# Mutating an antibody Fv against a Campylobacterales cupin

The target is a cupin domain-containing protein from Campylobacterales, possibly a single domain of it: MNIFENLNIPKVGENFEALYEKDGILIERIISSDTPDIKEYSQPYDEWLVLLKGEATLEINHEMILLEVGDTKLIKKDTPHKVISTKKGTIWLCIHLKNR

The starting binder is an antibody Fv with heavy and light variable domains: VH: QVQLKQSGPGLVQPSQSLSITCTVSGFSSTGGGVHWVRQSPGKGLEWLGVIWSDDDKHYNTPFTSRLSINKDNSKSQVFFKMNSLQSNDTAIYYCARGPDAGDRGFQYWGQGTLVTVSA VL: DILLTQSPVILSVSPGERVSFSCRASQSIVVVLHWYQQRTNGSPRLLIKYAKKSVDGIPSRFSGSGSGTDFTLSINSVESEDIADYYCQQSFKYPFTFGAGTKLELK

Folding the sequences together gives this model.
């Protein structure tokens, strides 16, 4: 499976695809449109992400964070965050650490 | 409906403190940040600071030494206090917020409090 | 601090005309730019958020566009009730800042 292949770029928002889920670990591929829904998320677990293609702007803990290819971010549990802007076809890899 | 109602004195002596209370009422939303903005003929609209729902705060740089924003969630109130007022602090002071948590567009505004700093 | 430069200072138009307000940021603010209307003796009223997103209760004649540093508010057919001052505001980076405003008046 190649993370850069078989992309389904949504017209609006993001597509989420589970790549692996076991023992409280969820690994997702996220594919963004150029029109994020700017919806607030807050998870009861830690989330680690890396931008693999494109570019994005996140709001985390009330701060704007620009992400380029190769940038990583740990979002601690119970931390409000939003996707503010994305380049069309932006690819994220996200790891949810639901066990702990 | 979310509504913001301001209370506090309108006339302040030089070097004294200004205190304004913003009461958020309506649907049981604890909301996102409550922002403070003032408007004067000389400086226009000027953002002063914010208190977020999780108590995180940010103040505009010139005000960091004399501005304090606090809240009491049980009363749905936000308190604005600014010390050492001078005549150039004469302005209309507003509290403002968005419609949901973290929304950065200020959809709701208080009625404004005209604050005059006498000579 | 991020400077927002609004132009022109005054717009004079006839009812029914299309009008556009310009706001330029001193550095990229992505899309985190909001537009407000303020009538005489009123509080600011949010018209457009995040550059182009609609706000409930705002007439459809108001629209916004732009990203990065260049932003536009448009009214596609001006009505007499639109006489007001118009402000842009960025909430991308602290401290948040407002433009100096554009006054809309009717001929």
């Amino acid at each position: 499976m190649n993370i850069f292949e078989n992309l389904n770029i949504p017209k609006v928002g993001e597509n989420f695809e589970a790549l692996y889920e076991k023992d409280g670990i969820l690994i997702e591929r996220i594919i963004s449109s150029d029109t994020p829904d700017i919806k607030e998320y807050s998870q009861p677990y830690d989330e680690w992400l890396v931008l693999l293609k494109g570019e994005a702007t996140l709001e985390i803990n009330h701060e704007m964070i620009l992400l380029e290819v190769g940038d990583t971010k740990l979002i601690k549990k119970d931390t409000p965050h939003k996707v503010i802007s994305t380049k069309k076809g932006t690819i994220w890899l996200c790891i949810h650490l639901k066990n702990r | 409906q979310v509504q913001l109602k301001q209370s506090g004195p309108g006339l302040v002596q030089p070097s004294q403190s200004l205190s304004i209370t913003c009461t958020v009422s309506g649907f049981s939303s604890t909301g996102g940040g409550v922002h403070w903005v003032r408007q004067s003929p000389g400086k226009g609209l000027e953002w002063l600071g914010v208190i977020w729902s999780d108590d995180d705060k940010h103040y505009n740089t010139p005000f960091t030494s004399r501005l304090s924003i606090n809240k009491d969630n049980s009363k749905s109130q936000v308190f604005f206090k600014m010390n050492s007022l001078q005549s150039n602090d004469t302005a209309i002071y507003y509290c403002a917020r968005g419609p949901d948590a973290g929304d950065r567009g200020f959809q709701y505004w208080g009625q404004g409090t005209l604050v005059t700093v006498s000579a | 601090d991020i400077l927002l430069t609004q132009s022109p200072v005054i717009l004079s138009v006839s009812p029914g005309e299309r009008v556009s307000f310009s706001c330029r940021a001193s550095q990229s603010i992505v899309v985190v730019l909001h537009w407000y209307q303020q009538r005489t003796n009123g509080s600011p009223r949010l018209l457009i958020k995040y550059a182009k997103k609609s706000v409930d209760g705002i007439p459809s004649r108001f629209s916004g566009s732009g990203s990065g540093t260049d932003f536009t508010l448009s009214i596609n057919s001006v009505e007499s009730e639109d006489i007001a001052d118009y402000y842009c505001q960025q909430s991308f980076k602290y401290p948040f800042t407002f433009g100096a405003g554009t006054k809309l008046e009717l001929k």

Residues are numbered sequentially along each chain. Every structure and outcome here is computed, and none is measured.

The site spans loops and strands. At the outset, the heavy chain meets target H62 in a loop and E59, M64 and K82 on strands, while the light chain covers the hydrophobic target residues I38, M64 and L66. Each mutant is built from, and compared with, the best design so far, called the template.

## 1. Heavy H58Y and light K53R

Heavy H58 grazes target E63, and light K53, in CDR-L2, rests against target I38. With both mutations, the modelled interface improves, and this mutant becomes the template.

Heavy Y58 hydrogen-bonds to E63, while light R53 keeps the I38 contact and bonds to the target backbone at P36. The longer reach of either hydrogen-bond donor could explain the gain.

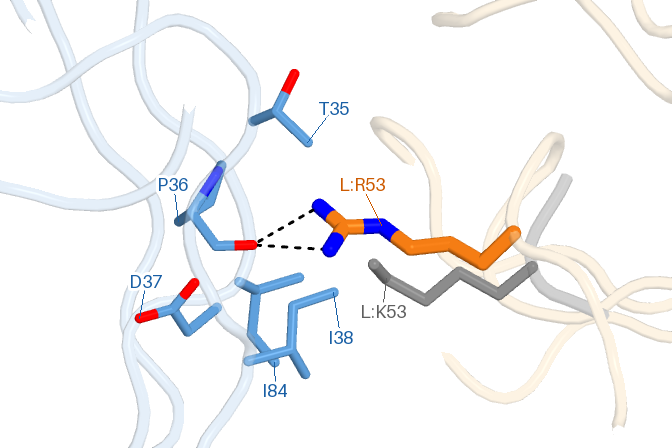
Light K53R near target P36 and I38, with the old side chain gray, the new one orange and the target blue. Throughout, dashed lines are the polar contacts of just the one model drawn; the text goes by what most predictions agree on, which may be fewer bonds.

## 2. Heavy D54G, heavy D56G and light S91D

Heavy D54 and D56, in CDR-H2, both lie against target H62, with D54 also hydrogen-bonding to it. Light S91 only brushes target M64. The mutant underperforms in silico.

Neither glycine holds a steady contact, and light D91 remains peripheral. Heavy D103 gains a salt bridge to target K82, but heavy Y58 loses its bond to target E63, and light Y94 its bond to the H62 backbone. Removing side chains around H62 probably loosens the grip on its loop.

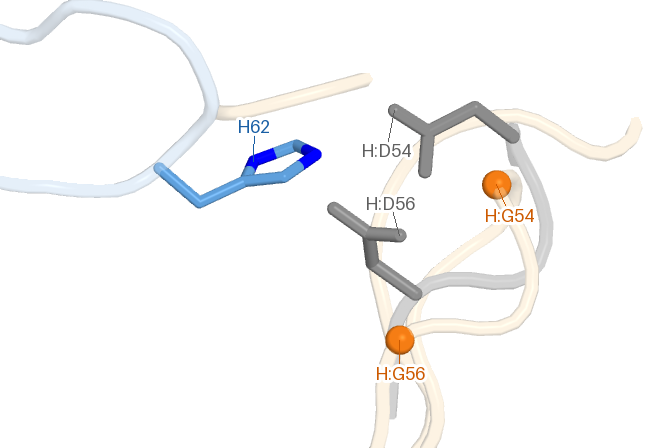
Heavy D54G and D56G beside target H62.

## 3. Heavy W52R, heavy G102S and light F92S

Heavy W52 packs against target H62, the backbone of heavy G102 bonds to target K82, and light F92 covers target M64 and L66. The combination is strongly disfavored by the calculation.

No reliable binding arrangement emerges, so new contacts cannot be assigned. Losing two aromatic surfaces is a plausible cause, as is constraining CDR-H3 by replacing its glycine.

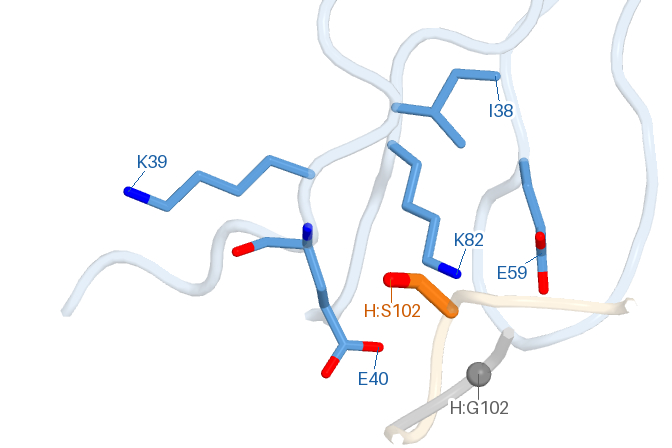
Heavy G102S, overlaid on the template's pose, near target E40, E59 and K82.

## 4. Heavy D54T and heavy A101E

Heavy D54 bonds to and packs against target H62, while heavy A101, in CDR-H3, skims target E40 and K82. Here the modelled interface deteriorates.

Heavy T54 merely grazes target N61. Heavy E101 reaches H62, but heavy D56 loses contact with it, and heavy D100 now lies near the similarly charged E40. The missing hydrogen bond and this repulsion may both contribute.

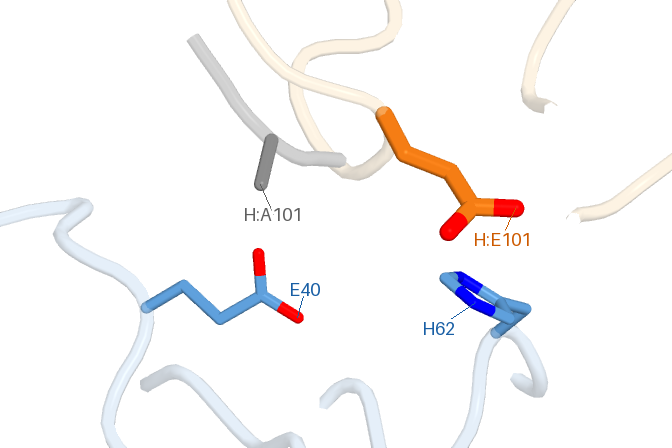
Heavy A101E with target E40 and H62.

## 5. Heavy A101S and light V31I

Heavy A101 has marginal contact with target E40 and K82, as does light V31, in CDR-L1, with target I84 and S85. The pair is predicted to strengthen binding, and both mutations enter the template.

Heavy S101 only brushes K82, whereas light I31 settles against I84 and S85. Isoleucine's extra carbon may fill a gap over this strand, although serine could also contribute.

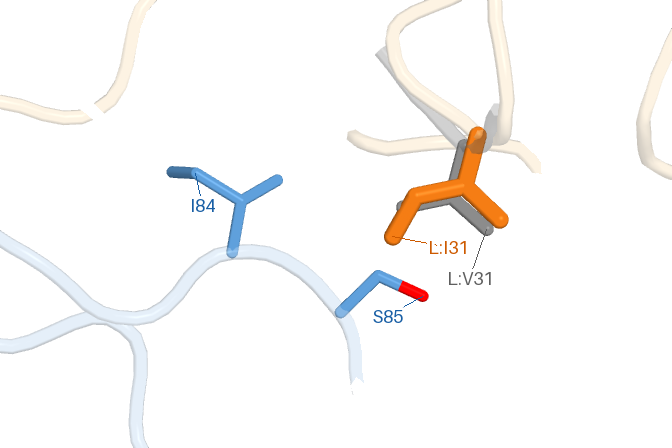
Light V31I facing target I84 and S85.

## 6. Heavy D56Q

Heavy D56 leans on target H62 without a hydrogen bond. The calculation favors the mutant, which becomes the template.

Heavy Q56 preserves that packing and adds a hydrogen bond to target N61. The gain belongs to this mutation alone, probably because the longer, neutral amide can engage both loop residues.

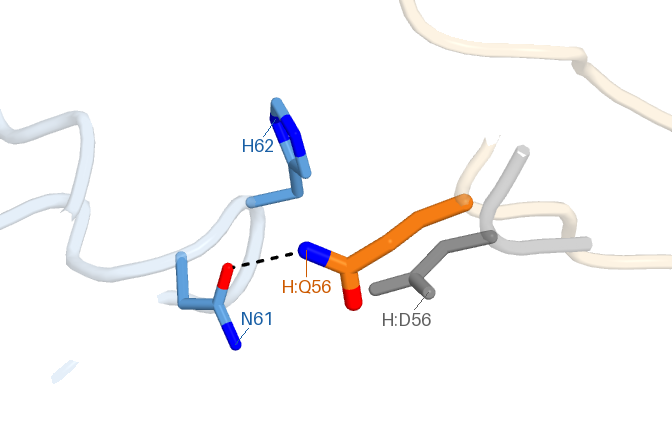
Heavy D56Q beside target N61 and H62.

## 7. Heavy Q56T and light R53Q

Heavy Q56 engages target N61 and H62, while light R53 bonds to the backbone of target P36 and lies along I38. Changing both is predicted to weaken binding.

Heavy T56 retains H62 but loses N61, and light Q53 keeps only a faint contact with I38. Both replacements appear too short to maintain the hydrogen bonds.

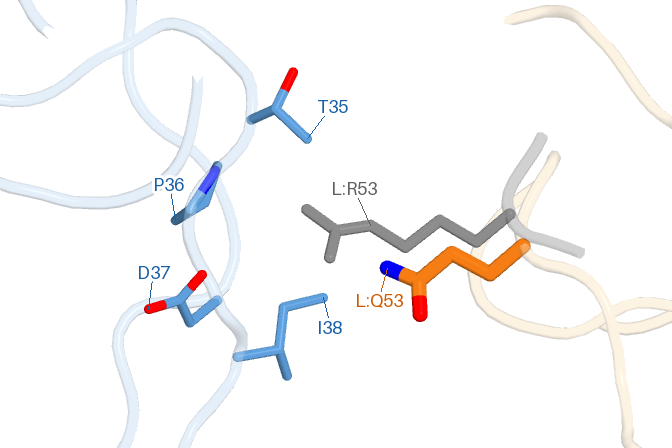
Light R53Q near target P36 and I38.

## 8. Heavy D54G and light F92L

Heavy D54 holds target H62, and light F92, in CDR-L3, spans target M64 and L66. In silico, this mutant underperforms the template.

Heavy G54 makes no lasting contact, and heavy Q56 also slips off H62. Light L92 reaches M64 but not L66. Two patches thus lose coverage, and either could account for the decline.

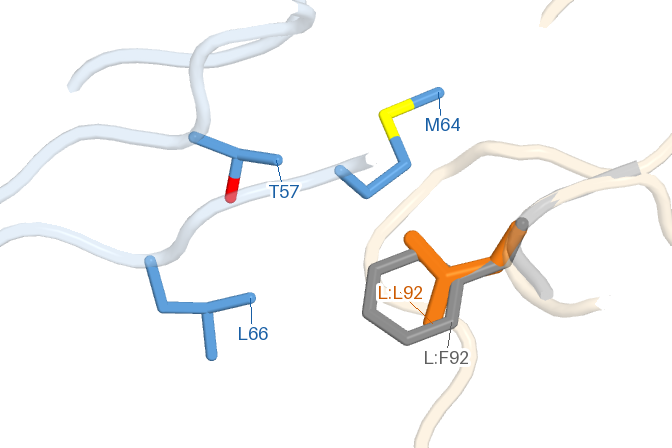
Light F92L over target M64 and L66.

## 9. Light Y50F and light F92I

Light Y50 sits against target I38 and I84, and light F92 against target M64 and L66. The modelled interface deteriorates sharply.

Light F50 retains both isoleucine contacts, light I92 loses L66, and the heavy S101 backbone gains a bond to target K82. A branched side chain may fit worse than the flat ring, but these contacts do not explain so large a decline.

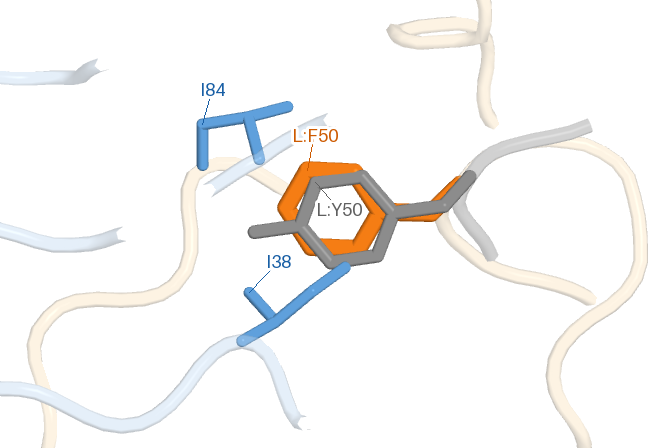
Light Y50F against target I38 and I84.

## 10. Heavy G31H and heavy W52S

Heavy G31, in CDR-H1, lies at the edge of contact with target E40, and heavy W52 flanks target H62. This mutant underperforms by a wide margin in silico.

Heavy H31 bonds to E40, and heavy S52 still touches H62. However, heavy Y58 trades its bond to target E63 for packing on H62, and light Y94 loses its bond to the H62 backbone. The bulk of tryptophan may be what organizes these neighbors.

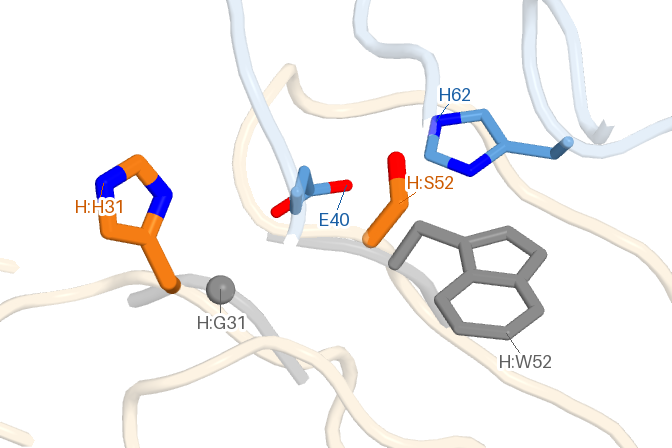
Heavy W52S and G31H with target H62 and E40.

## 11. Heavy Q56Y

Heavy Q56 hydrogen-bonds to target N61 and rests on H62. Tyrosine at this position is disfavored by the calculation.

Heavy Y56 keeps the H62 contact and bonds to target E63, but the N61 bond disappears, as does the bond from heavy Y58 to E63. The new tyrosine seems to take over a neighbor's partner while abandoning its own.

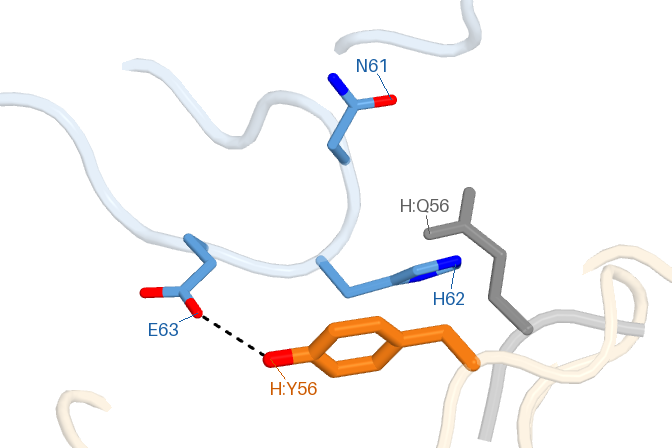
Heavy Q56Y among target N61, H62 and E63.

## 12. Heavy G31E and light R53K

Heavy G31 grazes target E40, while light R53 contacts target I38 and the P36 backbone. The prediction is weaker binding.

Heavy E31 places a negative charge beside E40, and light K53 keeps I38 but loses the backbone bond. Repulsion and the lost bond are both plausible penalties.

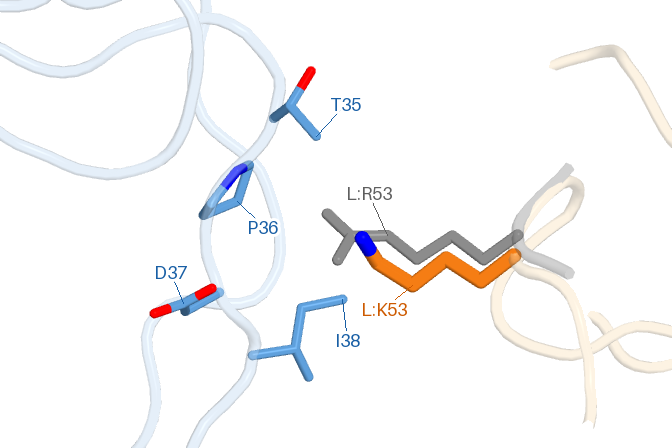
Light R53K beside target P36 and I38.

## 13. Heavy R104V and light S91F

Heavy R104, in CDR-H3, forms a salt bridge with target E59, packs against E59 and M64, and bonds to the H62 backbone. Light S91 skims M64. The calculation disfavors this pair.

Heavy V104 touches only target K82, and light F91 gains no real contact despite its size. The likely cost is losing arginine's combination of charge, reach and hydrogen-bond donors.

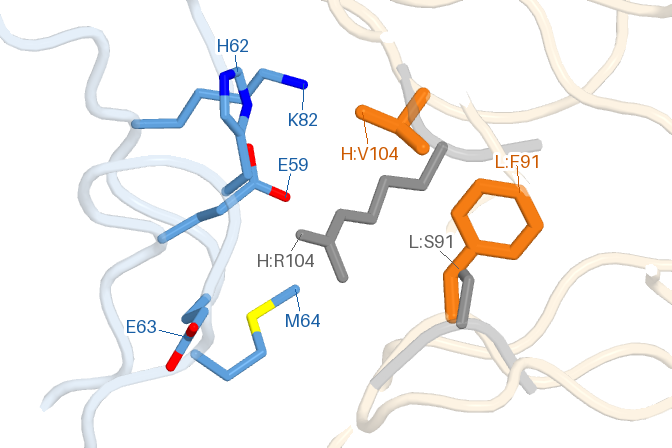
Heavy R104V and light S91F near target E59, H62, M64 and K82.

## 14. Heavy G31K, light S91T and light Y94E

Heavy G31 and light S91 make slight contact with target E40 and M64, respectively, while light Y94 bonds to the backbone of target H62. The triple mutant outperforms in silico and becomes the template.

Heavy K31 packs against E40 and bonds to its backbone, despite the nearby positive charge of target K39. Heavy S53 and the heavy G32 backbone also bond to E40, and heavy D54 reaches target P80. Light T91 stays marginal, light E94 has no steady contact, and heavy Y58 loses its bond to target E63. The network around E40 plausibly outweighs these losses, though no single mutation can be credited.

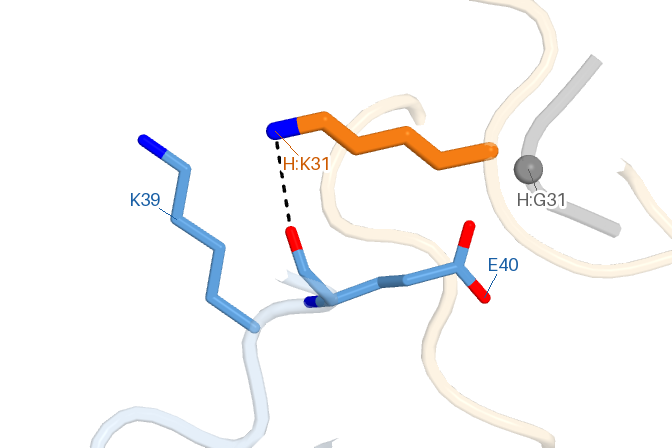
Heavy G31K beside target K39 and E40.

## 15. Heavy S53G

Heavy S53, in CDR-H2, hydrogen-bonds to target E40. Removing its side chain is predicted to weaken binding.

Heavy G53 has no stable contact, and heavy K31 also disengages from target K39 and E40. This single mutation suggests that the serine hydroxyl supports the wider network.

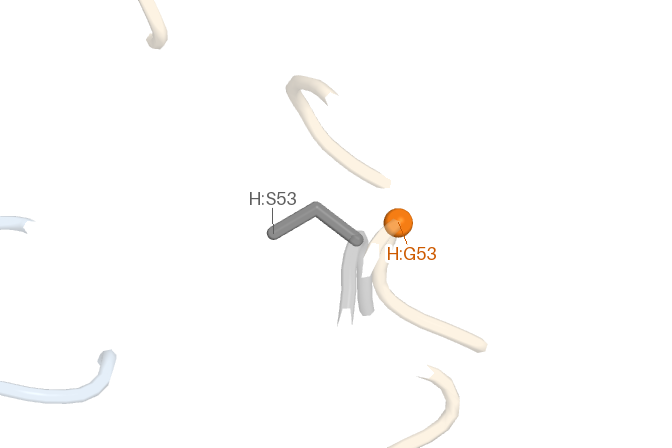
Heavy S53G, with the template overlaid on the mutant's pose and no target residue close enough to draw.

## 16. Heavy D54Y and light F92M

Heavy D54 bonds to target H62 and packs against both H62 and P80, while light F92 covers target M64 and L66. The modelled interface deteriorates severely.

Heavy Y54 lies against target N61 and H62 without the hydrogen bond, and heavy K31 again leaves target K39 and E40. Light M92 retains both hydrophobic contacts. The bulky tyrosine may displace the heavy-chain loops, although a cost from methionine cannot be excluded.

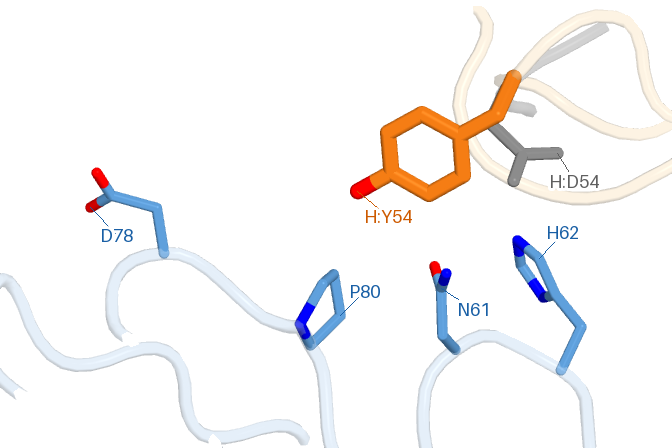
Heavy D54Y near target N61, H62 and P80, with the template overlaid on the mutant's pose.

## The best design and the target's preferences

Mutant 14 is the best design overall: VH: QVQLKQSGPGLVQPSQSLSITCTVSGFSSTKGGVHWVRQSPGKGLEWLGVIWSDDQKYYNTPFTSRLSINKDNSKSQVFFKMNSLQSNDTAIYYCARGPDSGDRGFQYWGQGTLVTVSA VL: DILLTQSPVILSVSPGERVSFSCRASQSIVIVLHWYQQRTNGSPRLLIKYAKRSVDGIPSRFSGSGSGTDFTLSINSVESEDIADYYCQQTFKEPFTFGAGTKLELK

It carries heavy G31K, D56Q, H58Y and A101S with light V31I, K53R, S91T and Y94E. It far outperforms the starting Fv in silico, and its interface is predicted with confidence.

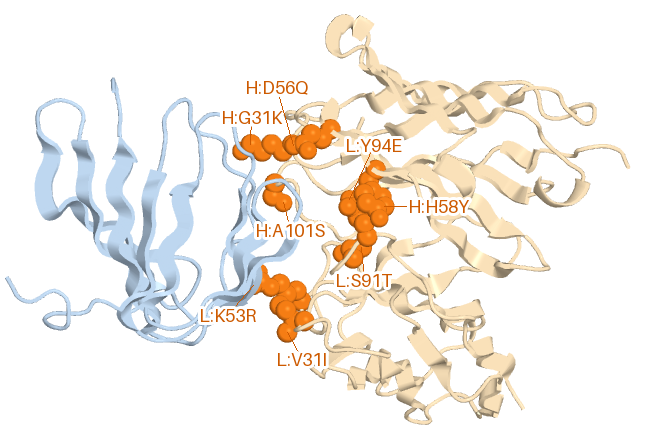
The final complex, with the target pale blue, the binder pale orange and the mutated side chains as orange spheres.

The predictions favor surrounding target H62 with a large aromatic at heavy 52, a short hydrogen-bonding aspartate at heavy 54, and a glutamine at heavy 56 that also reaches target N61. Arginine at heavy 104 links this loop to target E59 and M64, beside the backbone bond from heavy G102 to target K82. Target E40 suits hydrogen-bond donors, supplied by heavy S53, K31 and the G32 backbone.

In the light chain, the favored designs place hydrophobic or aromatic side chains on the nonpolar patches: F92 over target M64 and L66, V32 on M64, Y50 over target I38 and I84, and I31 along the I84–S85 strand. Light R53 adds the reach to bond to the target backbone at P36.

The calculations argue against acidic residues near target E40, shrinking the side chains around target H62, and replacing heavy D54, heavy R104 or light F92. Only the preferences for heavy Q56 and S53 rest on single mutations; the others are inferred from combinations.